Engineer: The target is TomA0, from Burkholderiales: MRNQSVVEQPIAIDPSDRFVKVTRINPQGFVEFEFAIGTPELCVELMLPPTAFEEFCLAQKASRLDAFGNFVRH

The starting nanobody, numbered sequentially along its chain, is: DVQLVESGGGLVQPGGSLRLSCAASGRTISNLLTGWFRQAPGKEREFVVAINRNGITIDAVSLEGRFTISRDNAKNTVYLQINSLRPEDTAVYYCASVERSGRLSYPPDDDDQYWGQGTLVTVSS

A model of the two together, with the target as the first chain:
């Protein structure tokens, strides 16, 4: 039984991949998130208003992660 | 109280290099999340690089790896090495830091973080 989806895509970690994981929306409405390159756990903590956050994600070409570290659907 | 003082800006030719410094007082820099931001004439302040409390560094993709942040805990200073300078790198460069549980923000609300006064980098032939 062979599955084409195991053809190294999820295993081939590109050290230049960028990730954003939203951790909270604060009481003022700012999006609090972690921004990482290569490994989502090695991150810096940022926060931005929602519009600036969306622009940041596009500008950084970052993949969105949910709270469990899974990619958010496109 | 925390004070950040940037230095090292100046006029430089395209292709050149500069090292900016952000000297901290009032707190130990290794306990802070520190980043560099820049604001070009007529543009909004933008993220450049950051270094977290564990020494992990993150840069903006548009800089193409030309900018490197580092920290010297003995001098309580964060540095920004800027290589292969281009005219579009002309901007005022700001150092900003937040305490332990804080998150770096830019703009508009930065009441919870410390900013330096900025240092001007001009790249002109």
């Amino acid at each position: 039984m062979r599955n084409q989806s195991v053809v190294e895509q999820p295993i081939a970690i590109d050290p230049s991949d960028r990730f954003v994981k939203v951790t909270r929306i604060n009481p003022q409405g700012f999006v609090e998130f972690e921004f990482a390159i290569g490994t989502p756990e090695l991150c810096v903590e940022l926060m931005l208003p929602p519009t600036a956050f969306e622009e940041f994600c596009l500008a950084q070409k970052a993949s969105r992660l949910d709270a469990f570290g899974n990619f958010v659907r496109h | 109280d925390v004070q950040l003082v940037e230095s090292g800006g100046g006029l430089v030719q395209p292709g050149g290099s500069l090292r900016l410094s952000c000297a901290a007082s009032g707190r130990t820099i290794s306990n802070l999340l520190t980043g560099w931001f820049r604001q070009a004439p007529g543009k909004e302040r933008e993220f450049v690089v950051a270094i977290n409390r564990n020494g992990i560094t993150i840069d903006a993709v548009s800089l193409e790896g030309r900018f490197t942040i580092s920290r010297d805990n003995a001098k309580n200073t964060v540095y920004l090495q800027i290589n292969s300078l281009r005219p579009e790198d002309t901007a005022v460069y700001y150092c900003a830091s937040v305490e332990r549980s804080g998150r770096l923000s830019y703009p508009p609300d930065d009441d919870d973080q410390y900013w330096g006064q900025g240092t001007l980098v001009t790249v002109s032939s």

Where does it sit?

Analyst: Along target residues L42 to P49, reaching nearby strands and the helix carrying F56 and Q60. The nanobody contributes its three CDR loops and some framework. These structures and all effects on binding are a model's predictions, not measurements.

Engineer: Might N52D+G102S+Y106M be expected to bind more poorly?

Analyst: Yes, far more poorly. In the starting binder, CDR2's N52 hydrogen-bonds to the target's C43 backbone, while in CDR3, G102 grazes target E45 and Y106 rests on target L48. The mutant has no reliable pose, and the three effects can't be separated.

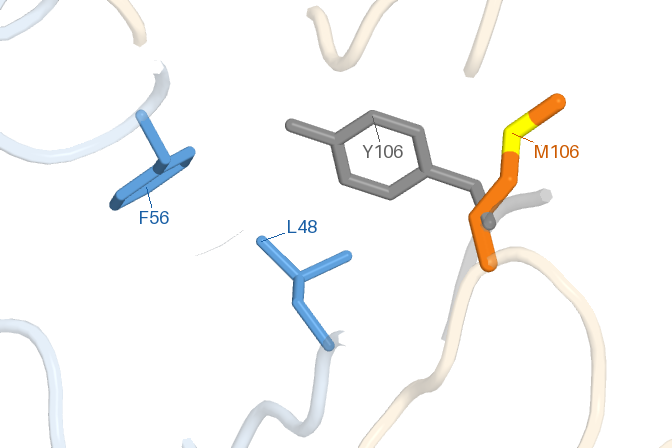
Y106M overlaid on the earlier pose, with the old side chain gray, the new one orange, and target L48 and F56 blue. Dashes in these pictures mark polar contacts in a single prediction; only those that persist from model to model count as bonds in the text.

Engineer: Is D110T a better binder than the running best?

Analyst: No, it is predicted to be much poorer. This CDR3 aspartate has no steady target contact, so the contacts don't explain why the pose becomes uncertain.

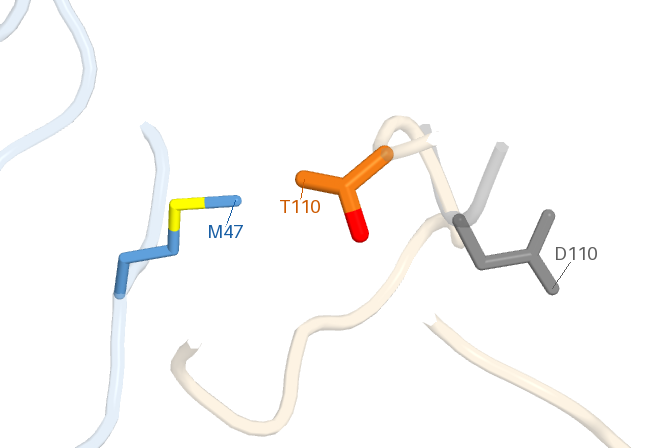
D110T overlaid on the earlier pose, with target M47.

Engineer: What does R103Y+P107A do to binding?

Analyst: Decline, predicted to be steep. CDR3's R103 salt-bridges to target E32, hydrogen-bonds to T23 and the F33 backbone, and lies against E45 to M47. Binder P107 only brushes target P49. Losing the positive charge is a plausible cause, though neither mutation is isolated.

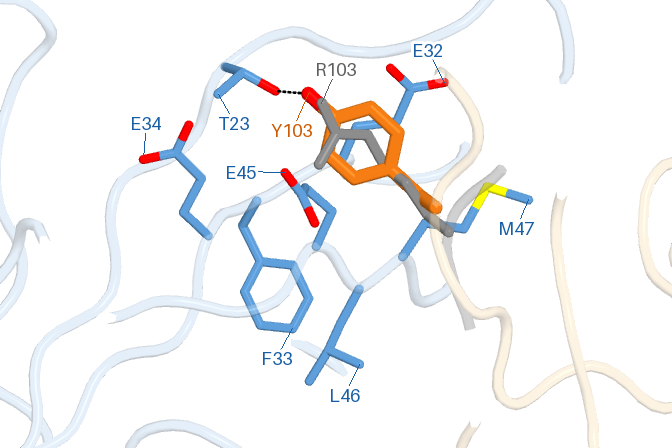
R103Y with target residues including E32 and E45.

Engineer: True or false: L33K+S105Y binds less well than the running best.

Analyst: True, by a wide predicted margin. CDR1's L33 leans on target V44 and E45, and CDR3's S105 hydrogen-bonds to the target's M47 backbone. A charge beside valine or a ring replacing that small serine could each explain the lack of a settled pose.

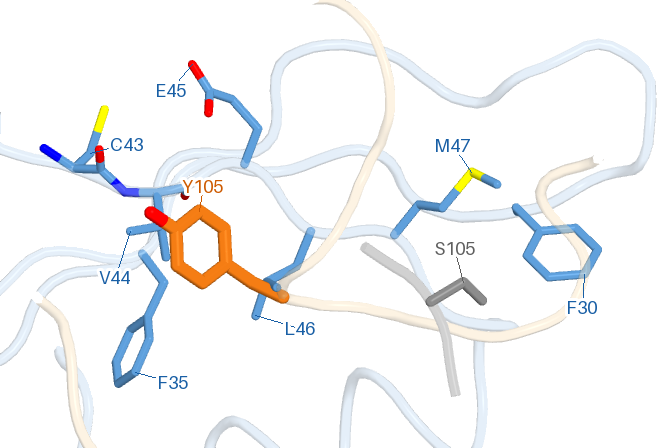
S105Y overlaid on the earlier pose, with target E45, L46 and M47.

Engineer: Might L33Y+R53Y weaken binding?

Analyst: Yes, a large loss is expected, with no dependable pose. Tyrosine adds bulk at binder position 33 and cannot reproduce the salt bridge from CDR2's R53 to target E45. Either could matter.

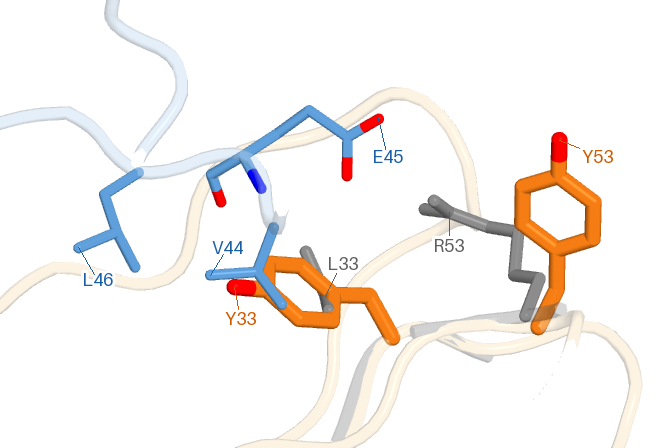
L33Y+R53Y overlaid on the earlier pose, with target V44, E45 and L46.

Engineer: Does L33A+D59N beat the running best?

Analyst: No, it is predicted to fall far short. CDR2's D59 holds target R18 by a salt bridge and a backbone hydrogen bond. Asparagine removes that charge, while alanine offers target V44 less surface. The blame can't be divided.

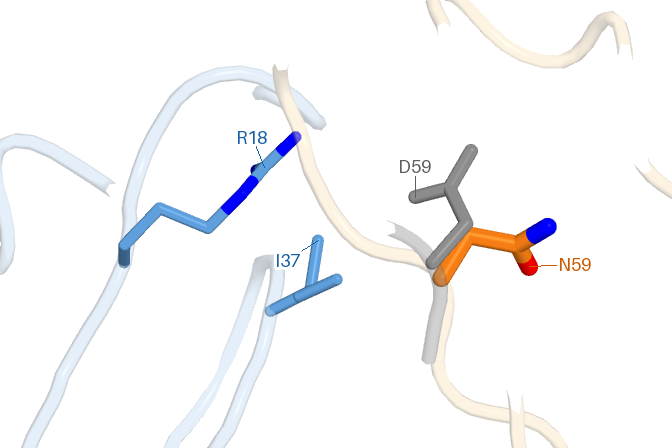
D59N with target R18 and I37.

Engineer: A verdict on the effect of Y106H?

Analyst: Decline, and a large one in the prediction. This single change leaves no convincing pose. Histidine is smaller and more polar than tyrosine, so it probably covers the target's hydrophobic L48 less well.

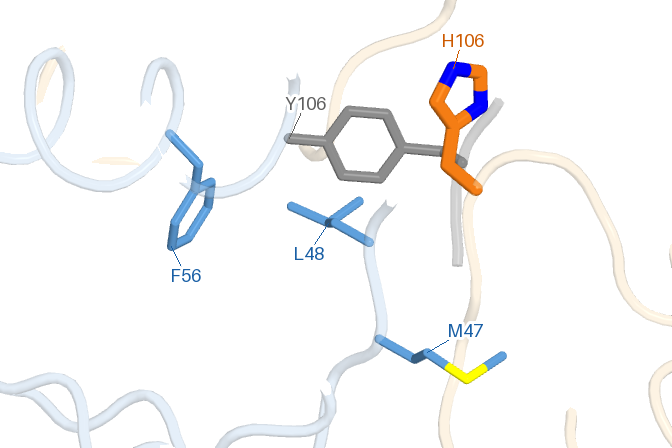
Y106H with target M47, L48 and F56.

Engineer: True or false: R103S loses ground to the running best.

Analyst: True, predicted binding drops sharply. Serine has neither the charge to pair with target E32 nor the length to lie along E45 to M47. With no other mutation present, this suggests the arginine is an anchor.

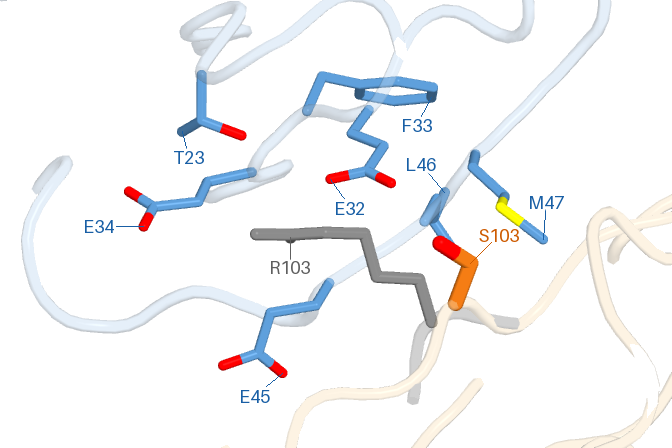
R103S overlaid on the earlier pose, with target T23, E32 and E45 to M47.

Engineer: Should we expect poorer binding from D59R?

Analyst: Yes, much poorer binding is expected. The salt bridge partner of target R18 becomes another positive charge. Repulsion is a likely reason that no clear pose emerges.

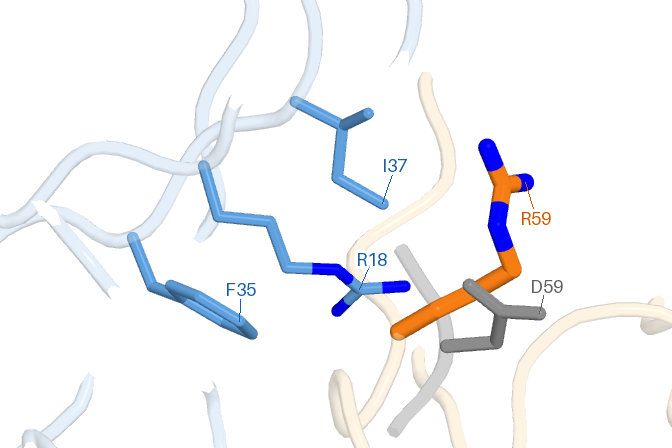
D59R overlaid on the earlier pose, with target R18, F35 and I37.

Engineer: Is L33A+Y106H+P107F an advance on the running best?

Analyst: No, it is modelled as far worse. It trims the binder's contact with target V44 and puts a large ring near target P49. Since Y106H is already damaging alone, the uncertain pose says little about the other two.

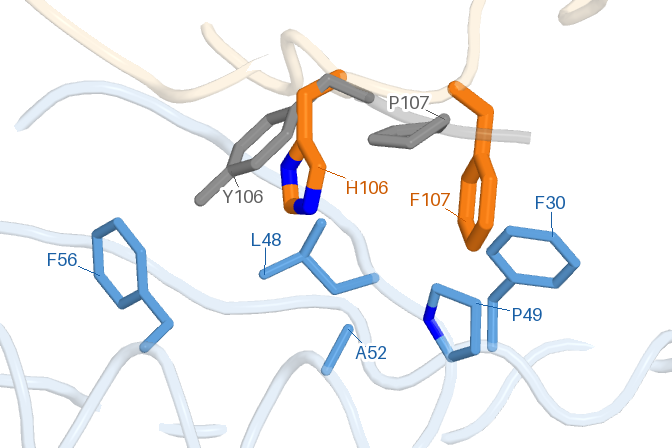
Y106H+P107F overlaid on the earlier pose, with target F30, L48, P49 and F56.

Engineer: Sum up N52Y+Y106F+P108T.

Analyst: Decline, predicted to be severe. The binder loses the amide that bonds to target C43, the hydroxyl at 106, and a CDR3 proline that skims target P49. Crowding at 52 or altered loop shape may contribute, but there is no firm pose to judge from.

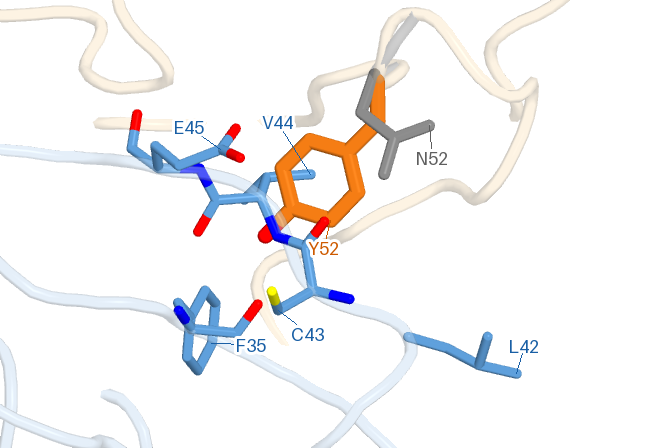
N52Y overlaid on the earlier pose, with target L42, C43 and V44.

Engineer: True or false: D109N+D111V binds less well than the running best.

Analyst: False; it is predicted to bind better and becomes the running best. Neither CDR3 aspartate has a steady target contact. Now N109 rests against target F30, while V111 still has none. Shedding two negative charges may suit a site containing E32 and E45, though neither mutation earns the credit alone.

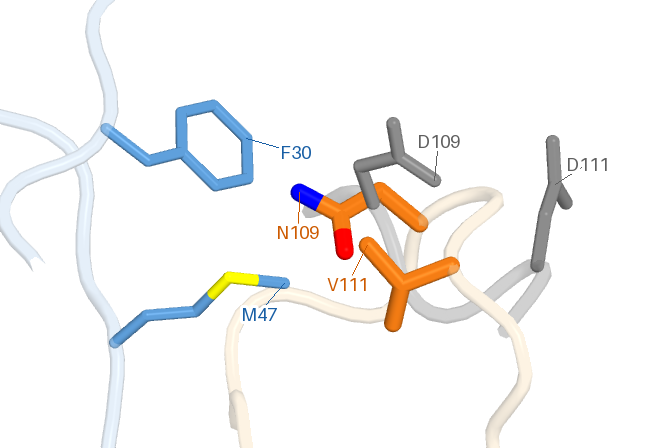
D109N+D111V with target F30 and M47.

Engineer: Might adding N52V weaken binding?

Analyst: Yes, the predicted loss is large, and the pose becomes unreliable. Valine's side chain cannot hydrogen-bond to the target's C43 backbone, which suggests that this polar contact helps position CDR2.

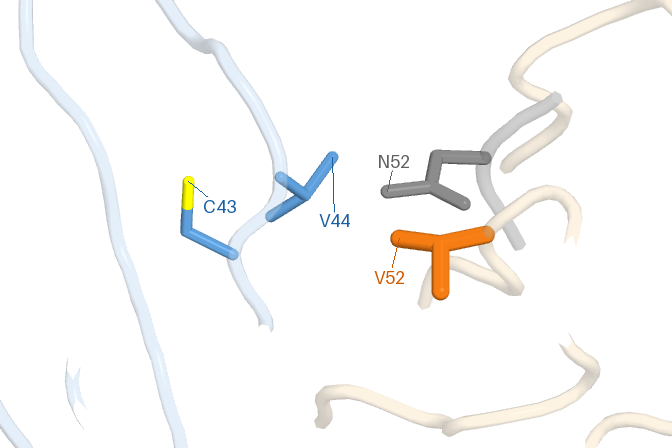
N52V with target C43 and V44.

Engineer: Does D59M+R103Q improve on the running best?

Analyst: No, it should bind far less well. Both replacements are neutral, removing the salt bridges to target R18 and E32. The lack of a trustworthy pose fits the earlier mutants at both positions.

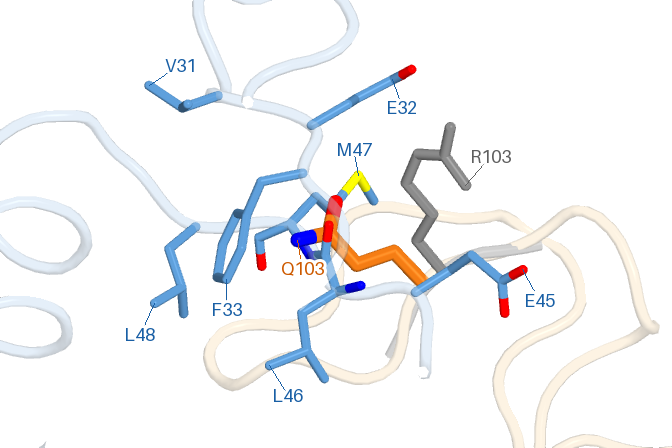
R103Q overlaid on the earlier pose, with target E32, E45 and M47.

Engineer: And I58V?

Analyst: Improvement, as predicted, so it is carried forward. CDR2's I58 sits against target F35, A36, I37 and V44. Valine, one carbon smaller, keeps all but A36. It may fit this hydrophobic patch more comfortably, although the contacts alone don't explain the gain.

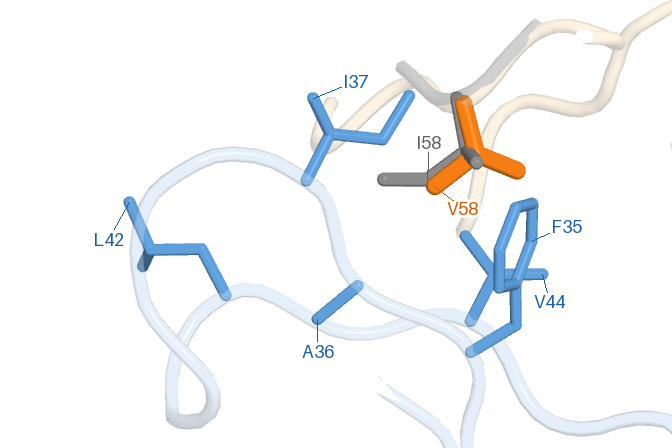
I58V with target F35, A36, I37 and V44.

Engineer: True or false: L33Y alone binds less well than the running best.

Analyst: True, far less well in the model, with no secure pose. Tyrosine is probably too bulky for the space that leucine occupies beside target V44 and E45.

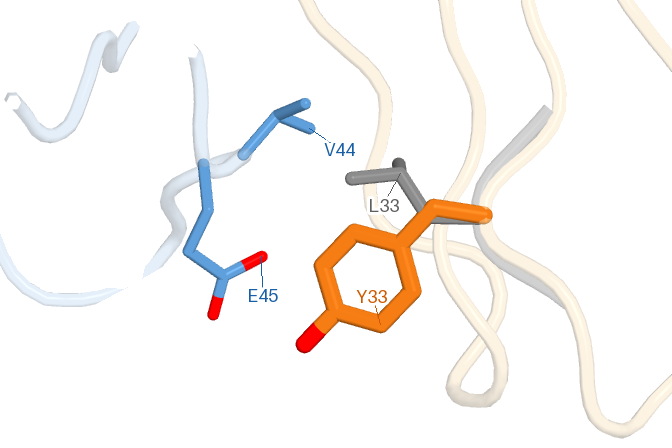
L33Y overlaid on the earlier pose, with target V44 and E45.

Engineer: Might D59L+L104I bind more poorly?

Analyst: Yes, a major loss is predicted. CDR3's L104 pairs its backbone with target E45 and M47, like a neighboring strand, and touches L46. Isoleucine could in principle keep those bonds, whereas leucine at 59 cannot salt-bridge to target R18. That makes D59L the likelier cause, though unproven.

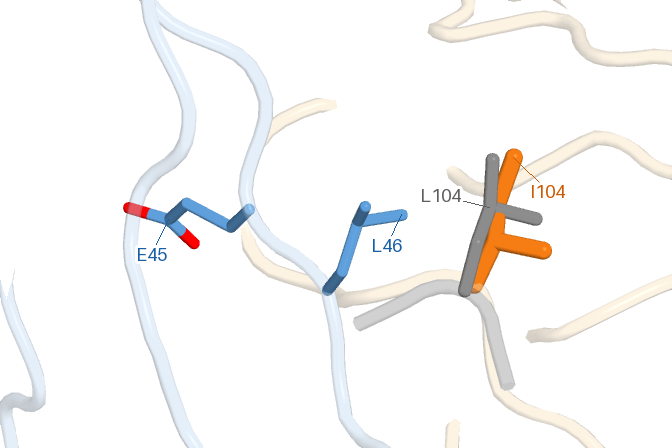
L104I with target E45 and L46.

Engineer: Is L33V+P107A+D110T better than the running best?

Analyst: Yes, it is predicted to bind better and takes over as the running best. Binder A107 settles against target F30 and P49, where the proline had no steady contact in the previous best. T110 brushes target F30 and M47, while V33 only grazes V44.

Elsewhere, binder R103 gains a salt bridge to target E45 but loses its bond to T23, and binder N52 now touches V44. Binder N109 leaves F30, and framework E44 approaches the like-charged target E55. CDR3 may be reseating, but no single mutation can be credited. D110T alone is harmful in the starting design, so its effect appears to depend on context.

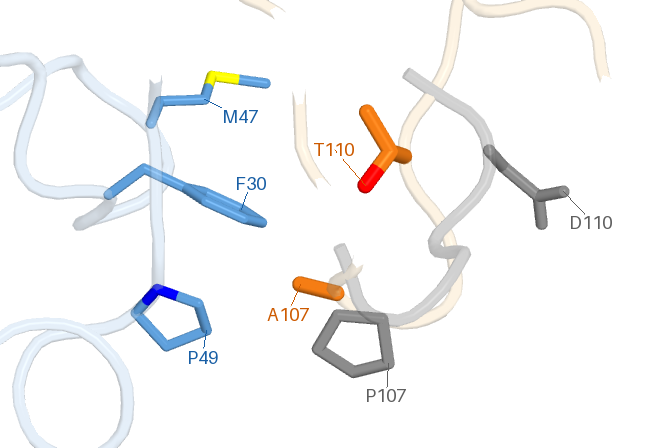
P107A+D110T with target F30, M47 and P49.

Engineer: A verdict on I56V+L104F+Y106V?

Analyst: Decline, computed to be large. In CDR2, V56 keeps target L42 but loses C43. Binder F104 retains the backbone pairing and the L46 contact. Y106 covers target L48 and F56 in the running best, whereas valine merely skims M47 and L48. Binder A107 also leaves P49, and binder E44 moves away from E55. Reduced hydrophobic packing is a plausible cause, though the mutations aren't separated.

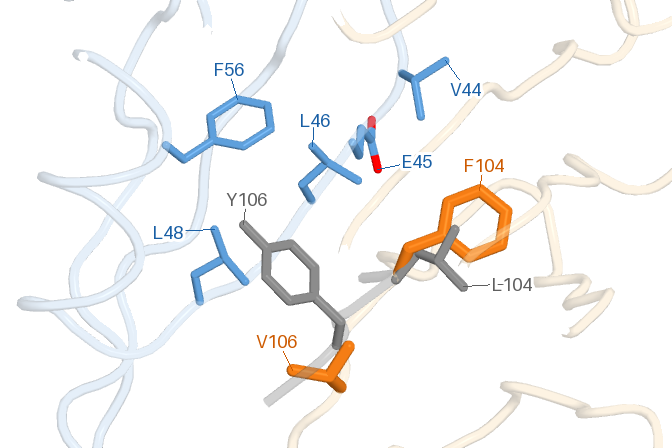
L104F+Y106V with target E45, L46, L48 and F56.

Engineer: Which design is best overall?

Analyst: The one carrying L33V+I58V+P107A+D109N+D110T+D111V. It is predicted to bind far better than the start, with a confidently modelled interface: DVQLVESGGGLVQPGGSLRLSCAASGRTISNLVTGWFRQAPGKEREFVVAINRNGITVDAVSLEGRFTISRDNAKNTVYLQINSLRPEDTAVYYCASVERSGRLSYAPNTVDQYWGQGTLVTVSS

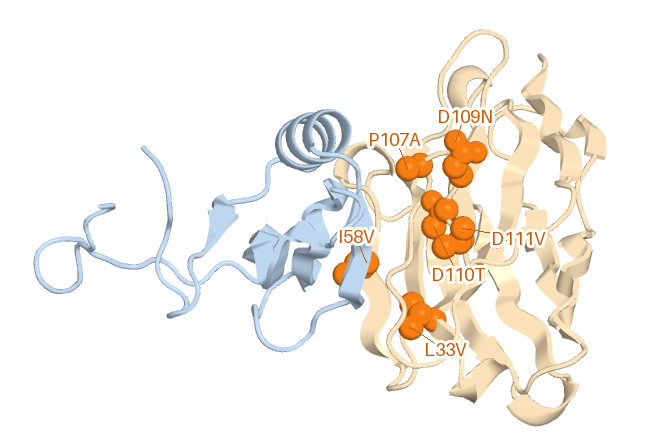
The whole final complex, with the target pale blue, the binder pale orange and side chains that differ from the start as orange spheres.

Engineer: What does this target want from a binder?

Analyst: The predictions favor two charged anchors on the binder: R103 against target E32 and E45, and D59 against target R18. They favor hydrogen bonds to the target's backbone, from N52 to C43 and from L104 and S105 to the E45 to M47 strand.

Hydrophobic packing surrounds these. The binder's Y106 covers target L48 and F56, a compact V58 meets F35, I37 and V44, and I56 lies on L42. Framework F47 and V61, never varied here, reach target F56 and Q60 respectively. A small residue at binder 107 and fewer acidic residues at 109 to 111 are favored too, but only as parts of combinations.

The predictions argue against removing or reversing either anchor's charge, a nonpolar side chain at 52, a bulky ring at 33, and replacing the tyrosine at 106.